The target is a CopC domain-containing protein from Acidiphilium.

Target sequence: MRKSLKSASVIAALLAVPVSAMAHAYPAHETPPSGAVLKQLPGEVSITFTETINRHFSGIVVQGPNGKTVSHGINRLARNNPKTLIIHLRRSNRAGRYTVVWHALASDGHRTHGRYSFQVTP

Starting binder sequence: SLADLPEPEIIRAFERWLREEVGLDLGDGEVTEAEQRLIDREHRRWRRRNGLPVNPEYFNFAEQ

A model of the two together, with the target as the first chain:
């Protein structure tokens, strides 16, 4: 009973059941994508997470090349998509690396956080 | 106690407290920036009163 079935089931559940309440939320799609090189700063950043998130306790902050915050306003969910979080950016023509700092509370209670970047080279 | 609960239950307890004691009912809809700042402030205060962690990653705005 303690054999491979239990171990295999636990491993499979952790790896093969990402849709279950046991999964952590990580970025599946980023717009702009991590590592993107753009000619201008977009008006917003969005992250589609692997799991449903709680919008009131999840957020995105974007920092410009000078370290100042360029994100503005509240984080919101995309219409009819509880996995996609969106934040508006202030206008800026500053060239350089923009850092996206995010945190998420998945519906199963797991907290995750991370960061990635994109480049603006007019 | 609240400190022994998993995070989803802690959040539900805060949401219930906010609704019942503050009169603010969080839903899935959009809120204004002022409302989200209020939620962050009340959440910090509530966590502190209950001996819960207040890590910066729990909030959308830095403490004023």
């Amino acid at each position: 009973m303690r054999k491979s079935l239990k171990s295999a089931s636990v491993i499979a559940a952790l790896l093969a059941v990402p849709v279950s309440a046991m999964a952590h939320a990580y970025p599946a799609h980023e717009t702009p994508p991590s590592g993107a090189v753009l000619k201008q700063l977009p008006g917003e950043v969005s992250i589609t997470f692997t799991e449903t998130i709680n919008r009131h306790f999840s957020g995105i902050v974007v920092q410009g090349p000078n370290g100042k915050t360029v994100s503005h306003g509240i984080n919101r969910l995309a219409r009819n998509n509880p996995k996609t979080l969106i934040i508006h950016l202030r206008r800026s023509n500053r060239a350089g690396r923009y850092t996206v700092v995010w945190h998420a509370l998945a519906s199963d209670g797991h907290r995750t956080h991370g960061r990635y970047s994109f480049q603006v080279t007019p | 106690s609240l400190a022994d609960l998993p995070e989803p239950e802690i959040i539900r307890a805060f949401e219930r407290w906010l609704r019942e004691e503050v009169g603010l009912d969080l839903g899935d809809g959009e809120v204004t920036e002022a409302e989200q700042r209020l939620i962050d402030r009340e959440h910090r205060r509530w966590r502190r009163r209950n001996g819960l962690p207040v890590n910066p990653e729990y909030f959308n705005f830095a403490e004023q």

Every structure and every effect on binding described here comes from computation, not experiment.

Q: What does the mutation I39M do in the binder's second helix?

A: It is expected to leave affinity about the same. I39 only grazes target H56, whereas the longer methionine packs against target F57. Meanwhile, binder N60 loses its hydrogen bonds to the backbone of target S58 and G59, which may offset the new packing. The starting design remains the reference, the best design so far, on which each step builds.

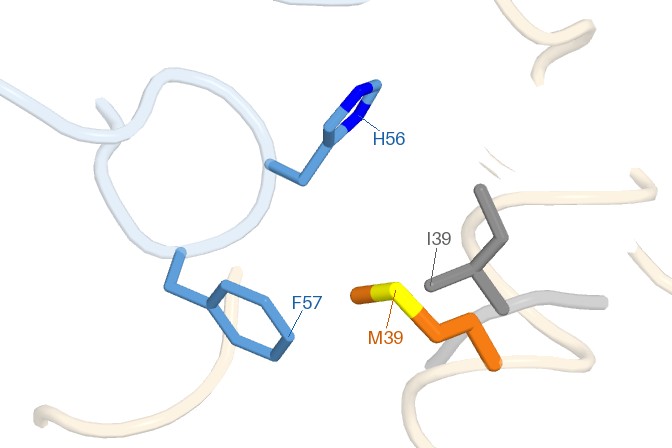
I39M beside target H56 and F57, with the old side chain gray, the new one orange and target residues blue. Here and below, any dashes link polar atoms that lie close in one sampled model; the text goes by what most predictions agree on, which may be fewer bonds.

Q: How do the binder loop mutations V31D and N60F fare together?

A: They are expected to reduce affinity, and no reliable bound structure emerges. V31 lies lightly against target R55, H56 and I74, while N60 hydrogen-bonds to target H103 and the backbone of S58 and G59. Phenylalanine cannot make those side-chain bonds, but the added charge at 31 could also matter. Neither is kept.

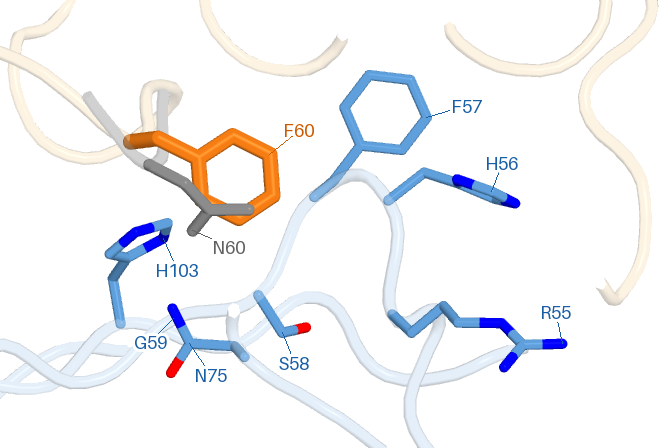
N60F with target S58, G59, H103 and their neighbors.

Q: What about V31L alone in the binder?

A: Lower affinity is expected, and the binder's placement becomes uncertain, so V31 stays. Leucine is still hydrophobic, which suggests that size or shape matters beside target R55, H56 and I74.

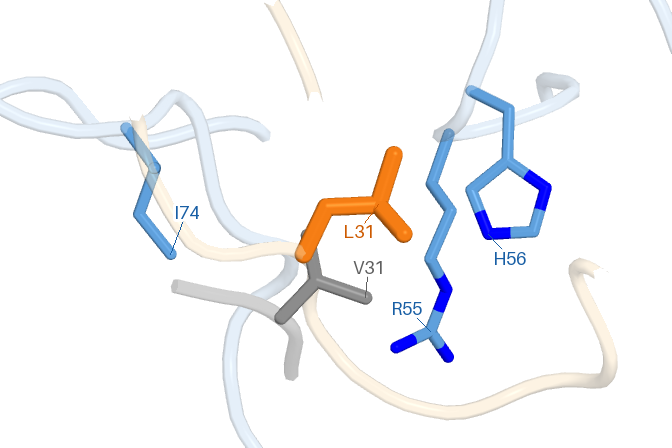
V31L near target R55, H56 and I74.

Q: What happens when binder F14L is paired with F59V?

A: The pair is expected to reduce affinity and is dropped. In the reference, F14 in the first helix packs against target F57, and the backbone of loop residue F59 hydrogen-bonds to target H103. Both mutations remove an aromatic ring, but the variant has no dependable pose to show which matters.

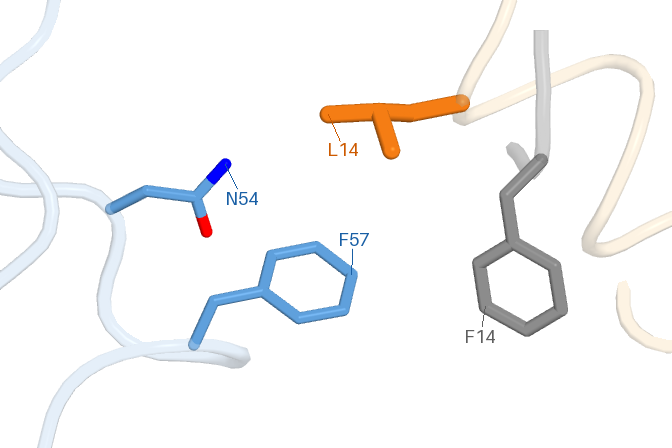
F14L overlaid on the reference pose, with target N54 and F57.

Q: What is the effect of L26F in the binder's loop between the helices?

A: Affinity is expected to fall, so L26 is retained. The leucine packs against target H56. A rigid ring may fit that space poorly, though the variant's position is too uncertain to confirm this.

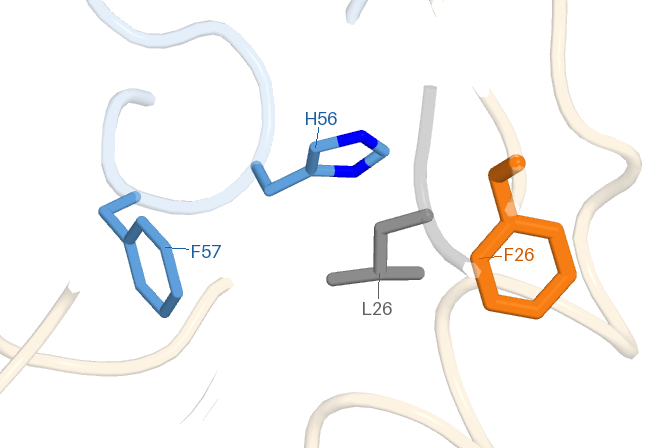
L26F beside target H56 and F57.

Q: How does the binder respond to F14A?

A: Little change in affinity is expected, and the reference stands. Alanine gives up the packing on target F57 and binder E7 leaves target G109. However, binder E15 gains a hydrogen bond to target N54, and binder R47 no longer sits near the like-charged target R111. The ring at 14 seems dispensable, which casts some suspicion on F59V in the earlier pair.

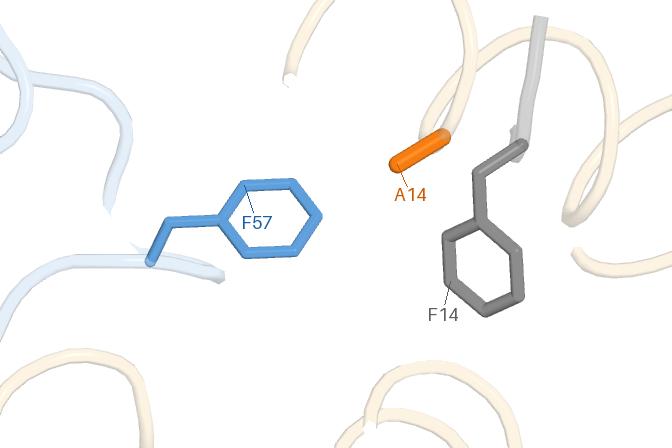
F14A next to target F57.

Q: What follows from the binder loop mutations E30D and E57T?

A: Together they are expected to enhance affinity, and both enter the reference. E30 packs against target R76, whereas the shorter aspartate forms a salt bridge with target R55. T57 keeps the glutamate's backbone hydrogen bond to target H103 and its packing on H113, while binder N60 loses its bond to target G59. The salt bridge is a plausible contributor, but neither mutation is tested alone.

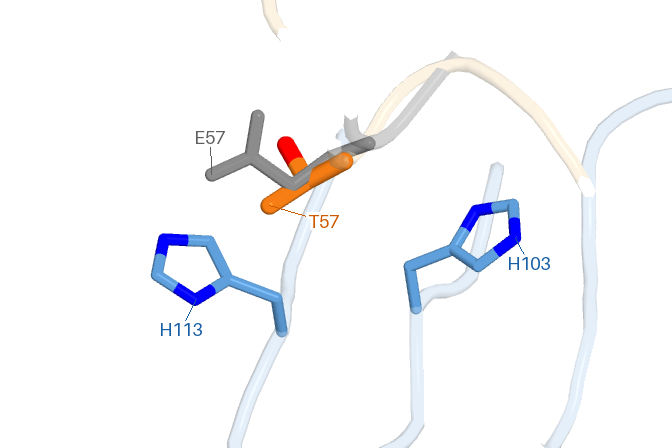
E57T with target H103 and H113.

Q: How does the binder fare with E15N and N60D?

A: This step is expected to reduce affinity sharply, and it yields no trustworthy complex. E15 in the first helix packs on target F57, which a shorter asparagine may not reach. Aspartate at 60 lacks the amide that can donate a hydrogen bond to the backbone of target S58. Either could contribute, and both are discarded.

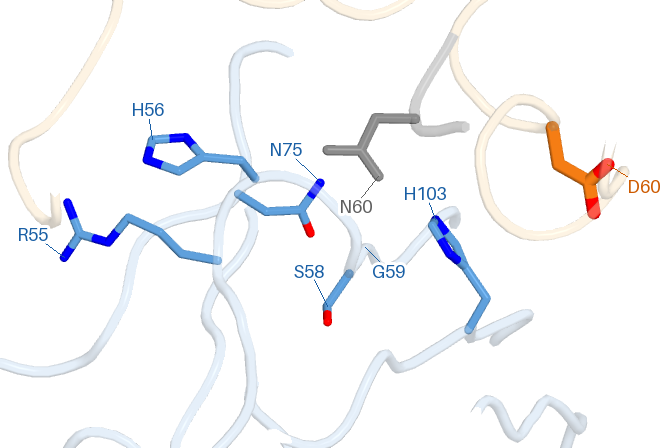
N60D overlaid on the reference pose, near target S58, G59 and H103.

Q: What do P8R and I39V, one in each binder helix, achieve?

A: They are expected to enhance affinity greatly, and both are carried forward. P8 packs on target D108 and G109. Arginine keeps the D108 packing and hydrogen-bonds to that residue's backbone, something proline cannot do. V39 only brushes target F57, as I39 does in the reference. Elsewhere, binder V31 settles against target H56, and binder G27 loses a backbone bond to it. The arginine's bond may help, though the credit cannot be divided.

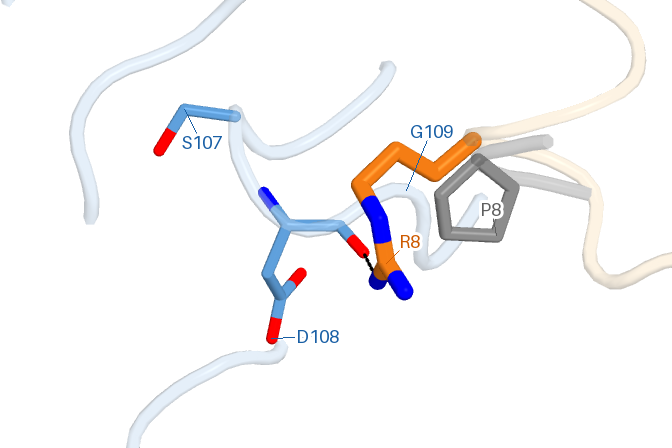
P8R beside target S107, D108 and G109.

Q: What comes of combining binder L26Y and E33M?

A: A large drop in affinity is expected, with no clear binding pose, so neither is adopted. L26 now packs on target H56 and F57, and E33 in the second helix rests on target I74. Tyrosine may crowd position 26, as phenylalanine might, but losing the glutamate could also be costly.

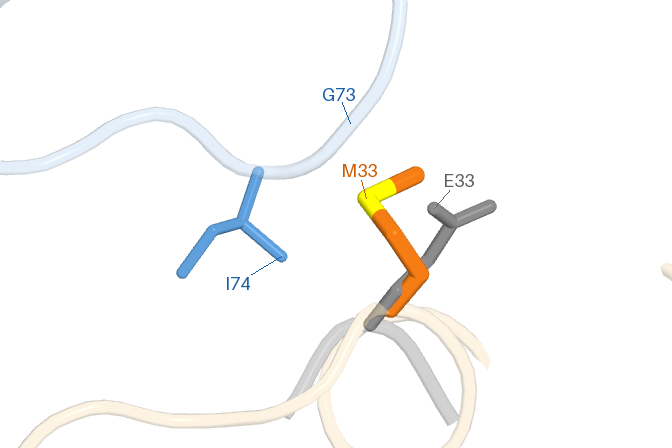
E33M overlaid on the reference pose, with target G73 and I74.

Q: What do R47T and T57Y do to the binder?

A: They are expected to reduce affinity and are set aside. Threonine at 47, in the second helix, removes a positive charge near target R111 and makes no lasting contact. Y57 keeps the old contacts, adding packing on target H103 and a backbone bond to R111. Binder V31 gains a backbone bond to target R76, while binder R8 loses its packing on target D108. These mostly favorable-looking changes do not readily explain the result.

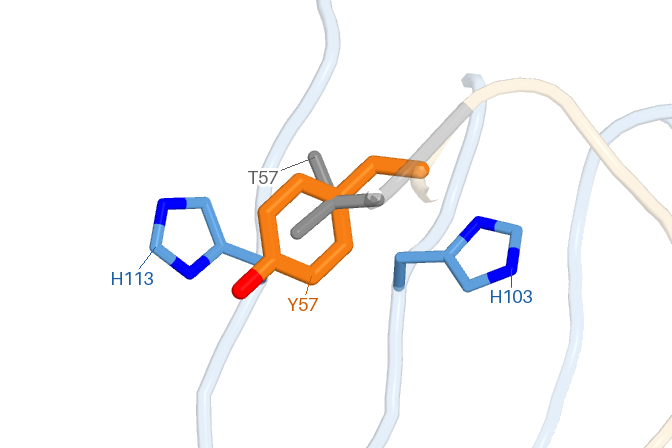
T57Y with target H103 and H113.

Q: How do binder D28N and V39Y work out?

A: Much weaker binding is expected, and the reference holds. Loop residue D28 bonds to target R55 through its own backbone, whereas N28 bonds to the backbone of target I53 and R55. Y39 packs on target H56 and F57, and binder G27 and Q36 gain hydrogen bonds. Yet binder F14, E15 and L26 all lose their packing on target F57, suggesting that the bulky tyrosine displaces them, though it is not tested alone.

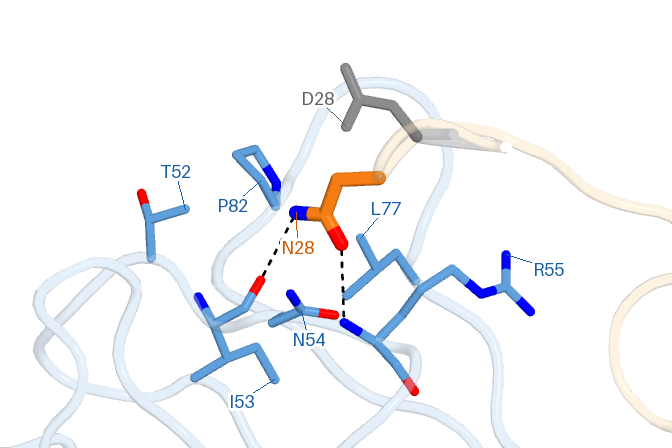
D28N near target I53, N54 and R55.

Q: What is the result of binder L26I with E33Y?

A: The combination is expected to reduce affinity steeply and is not kept. It reshapes the side chain against target H56 and F57, and swaps the acid beside target I74 for a ring. With no settled pose, the cause stays open.

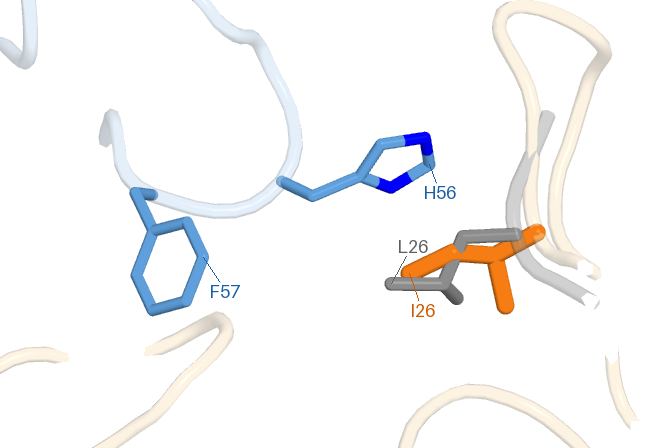
L26I beside target H56 and F57.

Q: What does F59Q do in the binder's C-terminal loop?

A: Affinity is expected to drop substantially, and the complex becomes ill-defined, so F59 remains. Its bond to target H103 uses the backbone, which glutamine shares. The ring may therefore serve to hold the loop in shape.

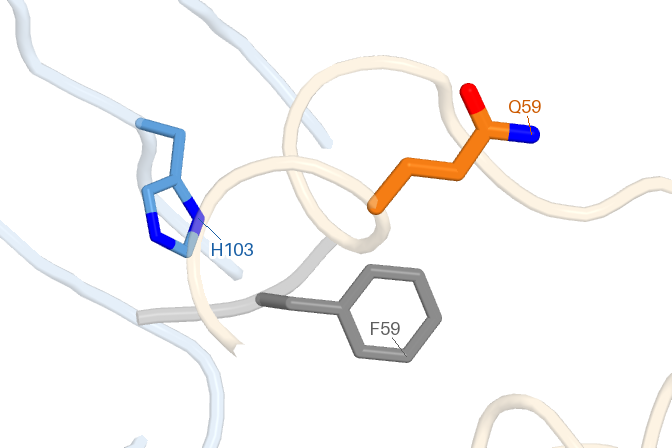
F59Q overlaid on the reference pose, with target H103.

Q: What if binder L26I is paired with N60F?

A: This is expected to reduce affinity greatly, and both are left behind. I26 preserves the packing on target H56 and F57. F60 trades hydrogen bonds to target S58 and H103 for packing on H56, I74 and N75, and binder T57 loses its backbone bond to H103. The lost polar contacts seem the likelier cause, but L26I cannot be cleared.

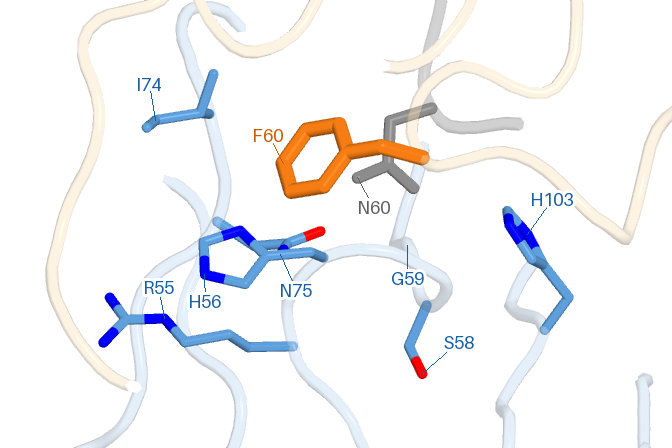
N60F among target H56, S58, I74, N75 and H103.

Q: How does V31F affect the binder?

A: A large loss of affinity is expected, so valine stays. Phenylalanine still packs on target H56, and binder D30 even gains a salt bridge to target R76. The contacts do not explain the loss, although together with V31L it suggests limited room here.

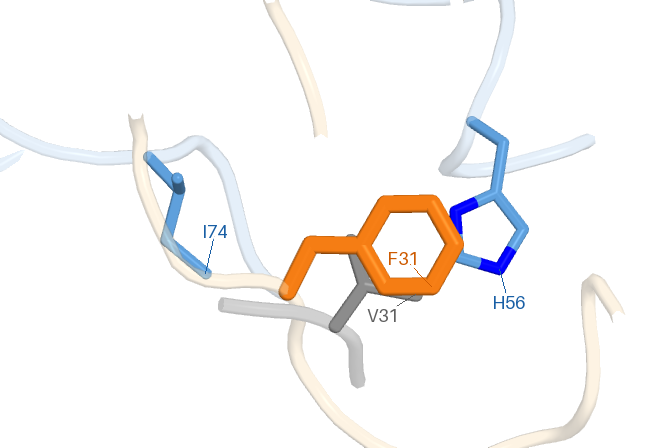
V31F beside target H56 and I74.

Q: What happens with E33K in the binder's second helix?

A: The mutation is expected to reduce affinity severely, leaving no credible pose, and is rejected. E33 packs on target I74, in a loop that also carries R76, so a positive charge may be unwelcome. Since the variants with methionine and tyrosine also fare badly, the glutamate itself may matter.

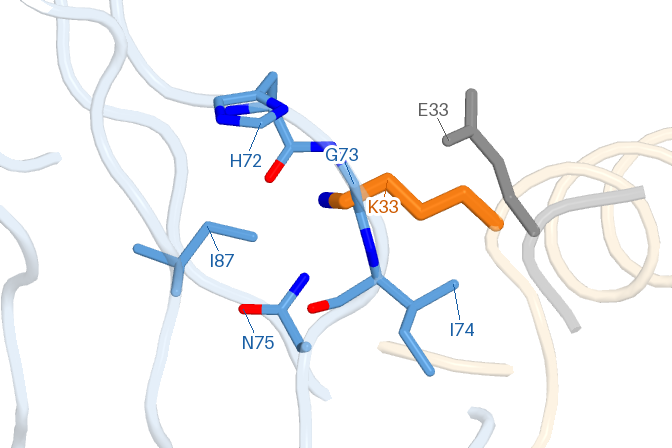
E33K overlaid on the reference pose, near target G73, I74 and N75.

Q: What does T57V do in the binder's C-terminal loop?

A: It is expected to enhance affinity and becomes the reference. Valine replaces threonine's hydroxyl with a methyl group and keeps the packing on target H113. Binder Y58 gains packing on H113 too, and binder D30 on target I74. Binder residues 57 and 59 both lose their backbone bonds to target H103, so better nonpolar packing may outweigh them.

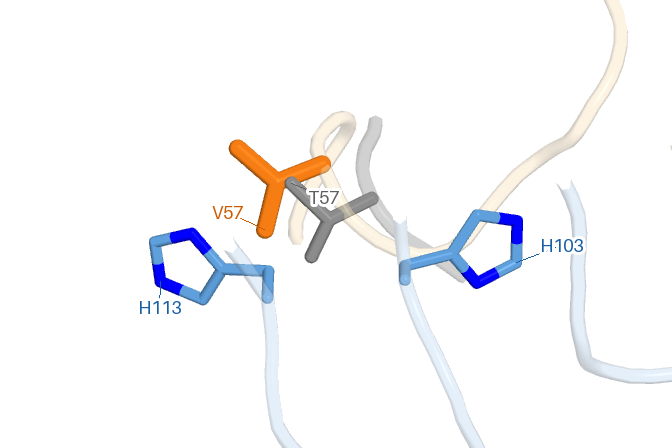
T57V with target H103 and H113.

This design is the best overall. It carries P8R, E30D, I39V and E57V, and is predicted, with a confidently modelled interface, to bind far more strongly than the start.

Final binder sequence: SLADLPEREIIRAFERWLREEVGLDLGDGDVTEAEQRLVDREHRRWRRRNGLPVNPVYFNFAEQ

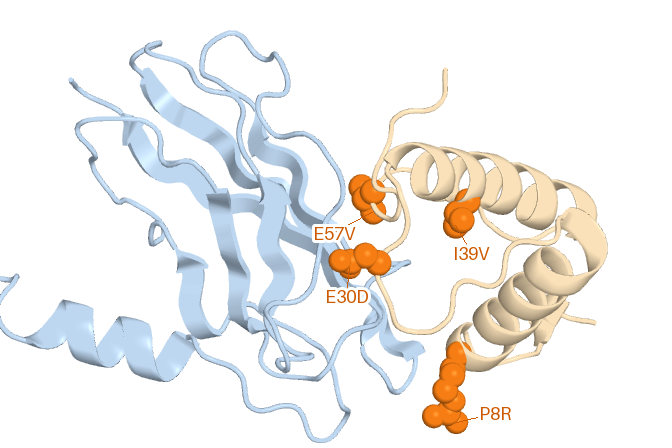
The final complex, with the target pale blue, the binder pale orange and side chains that differ from the start as orange spheres.

Q: What does this target want from a binder?

A: The predictions favor close packing around target H56 and F57. Binder I11, F14, E15, L26 and H43 surround F57, although F14 can be spared, while L26 and V31 rest on H56 and Q36 bonds to its backbone. Modest aliphatic side chains appear to suit binder positions 26, 31 and 39.

At the target's H103 and H113 strands, the predictions favor binder V57 and Y58 for packing, F59 perhaps for loop shape, and N60 for hydrogen bonds to H103 and the nearby S58 backbone. Charged binder residues complete the interface: E7 pairs with target R111, D30 with target R55, and R8 lies against target D108. D30 and R8 each arrive with a second mutation, so their individual value is uncertain.

The predictions argue against aromatic rings at binder positions 26, 31 and 39, and against replacing E33, F59 or N60, though some of that evidence comes from paired mutations. Extra contacts alone do not ensure higher predicted affinity.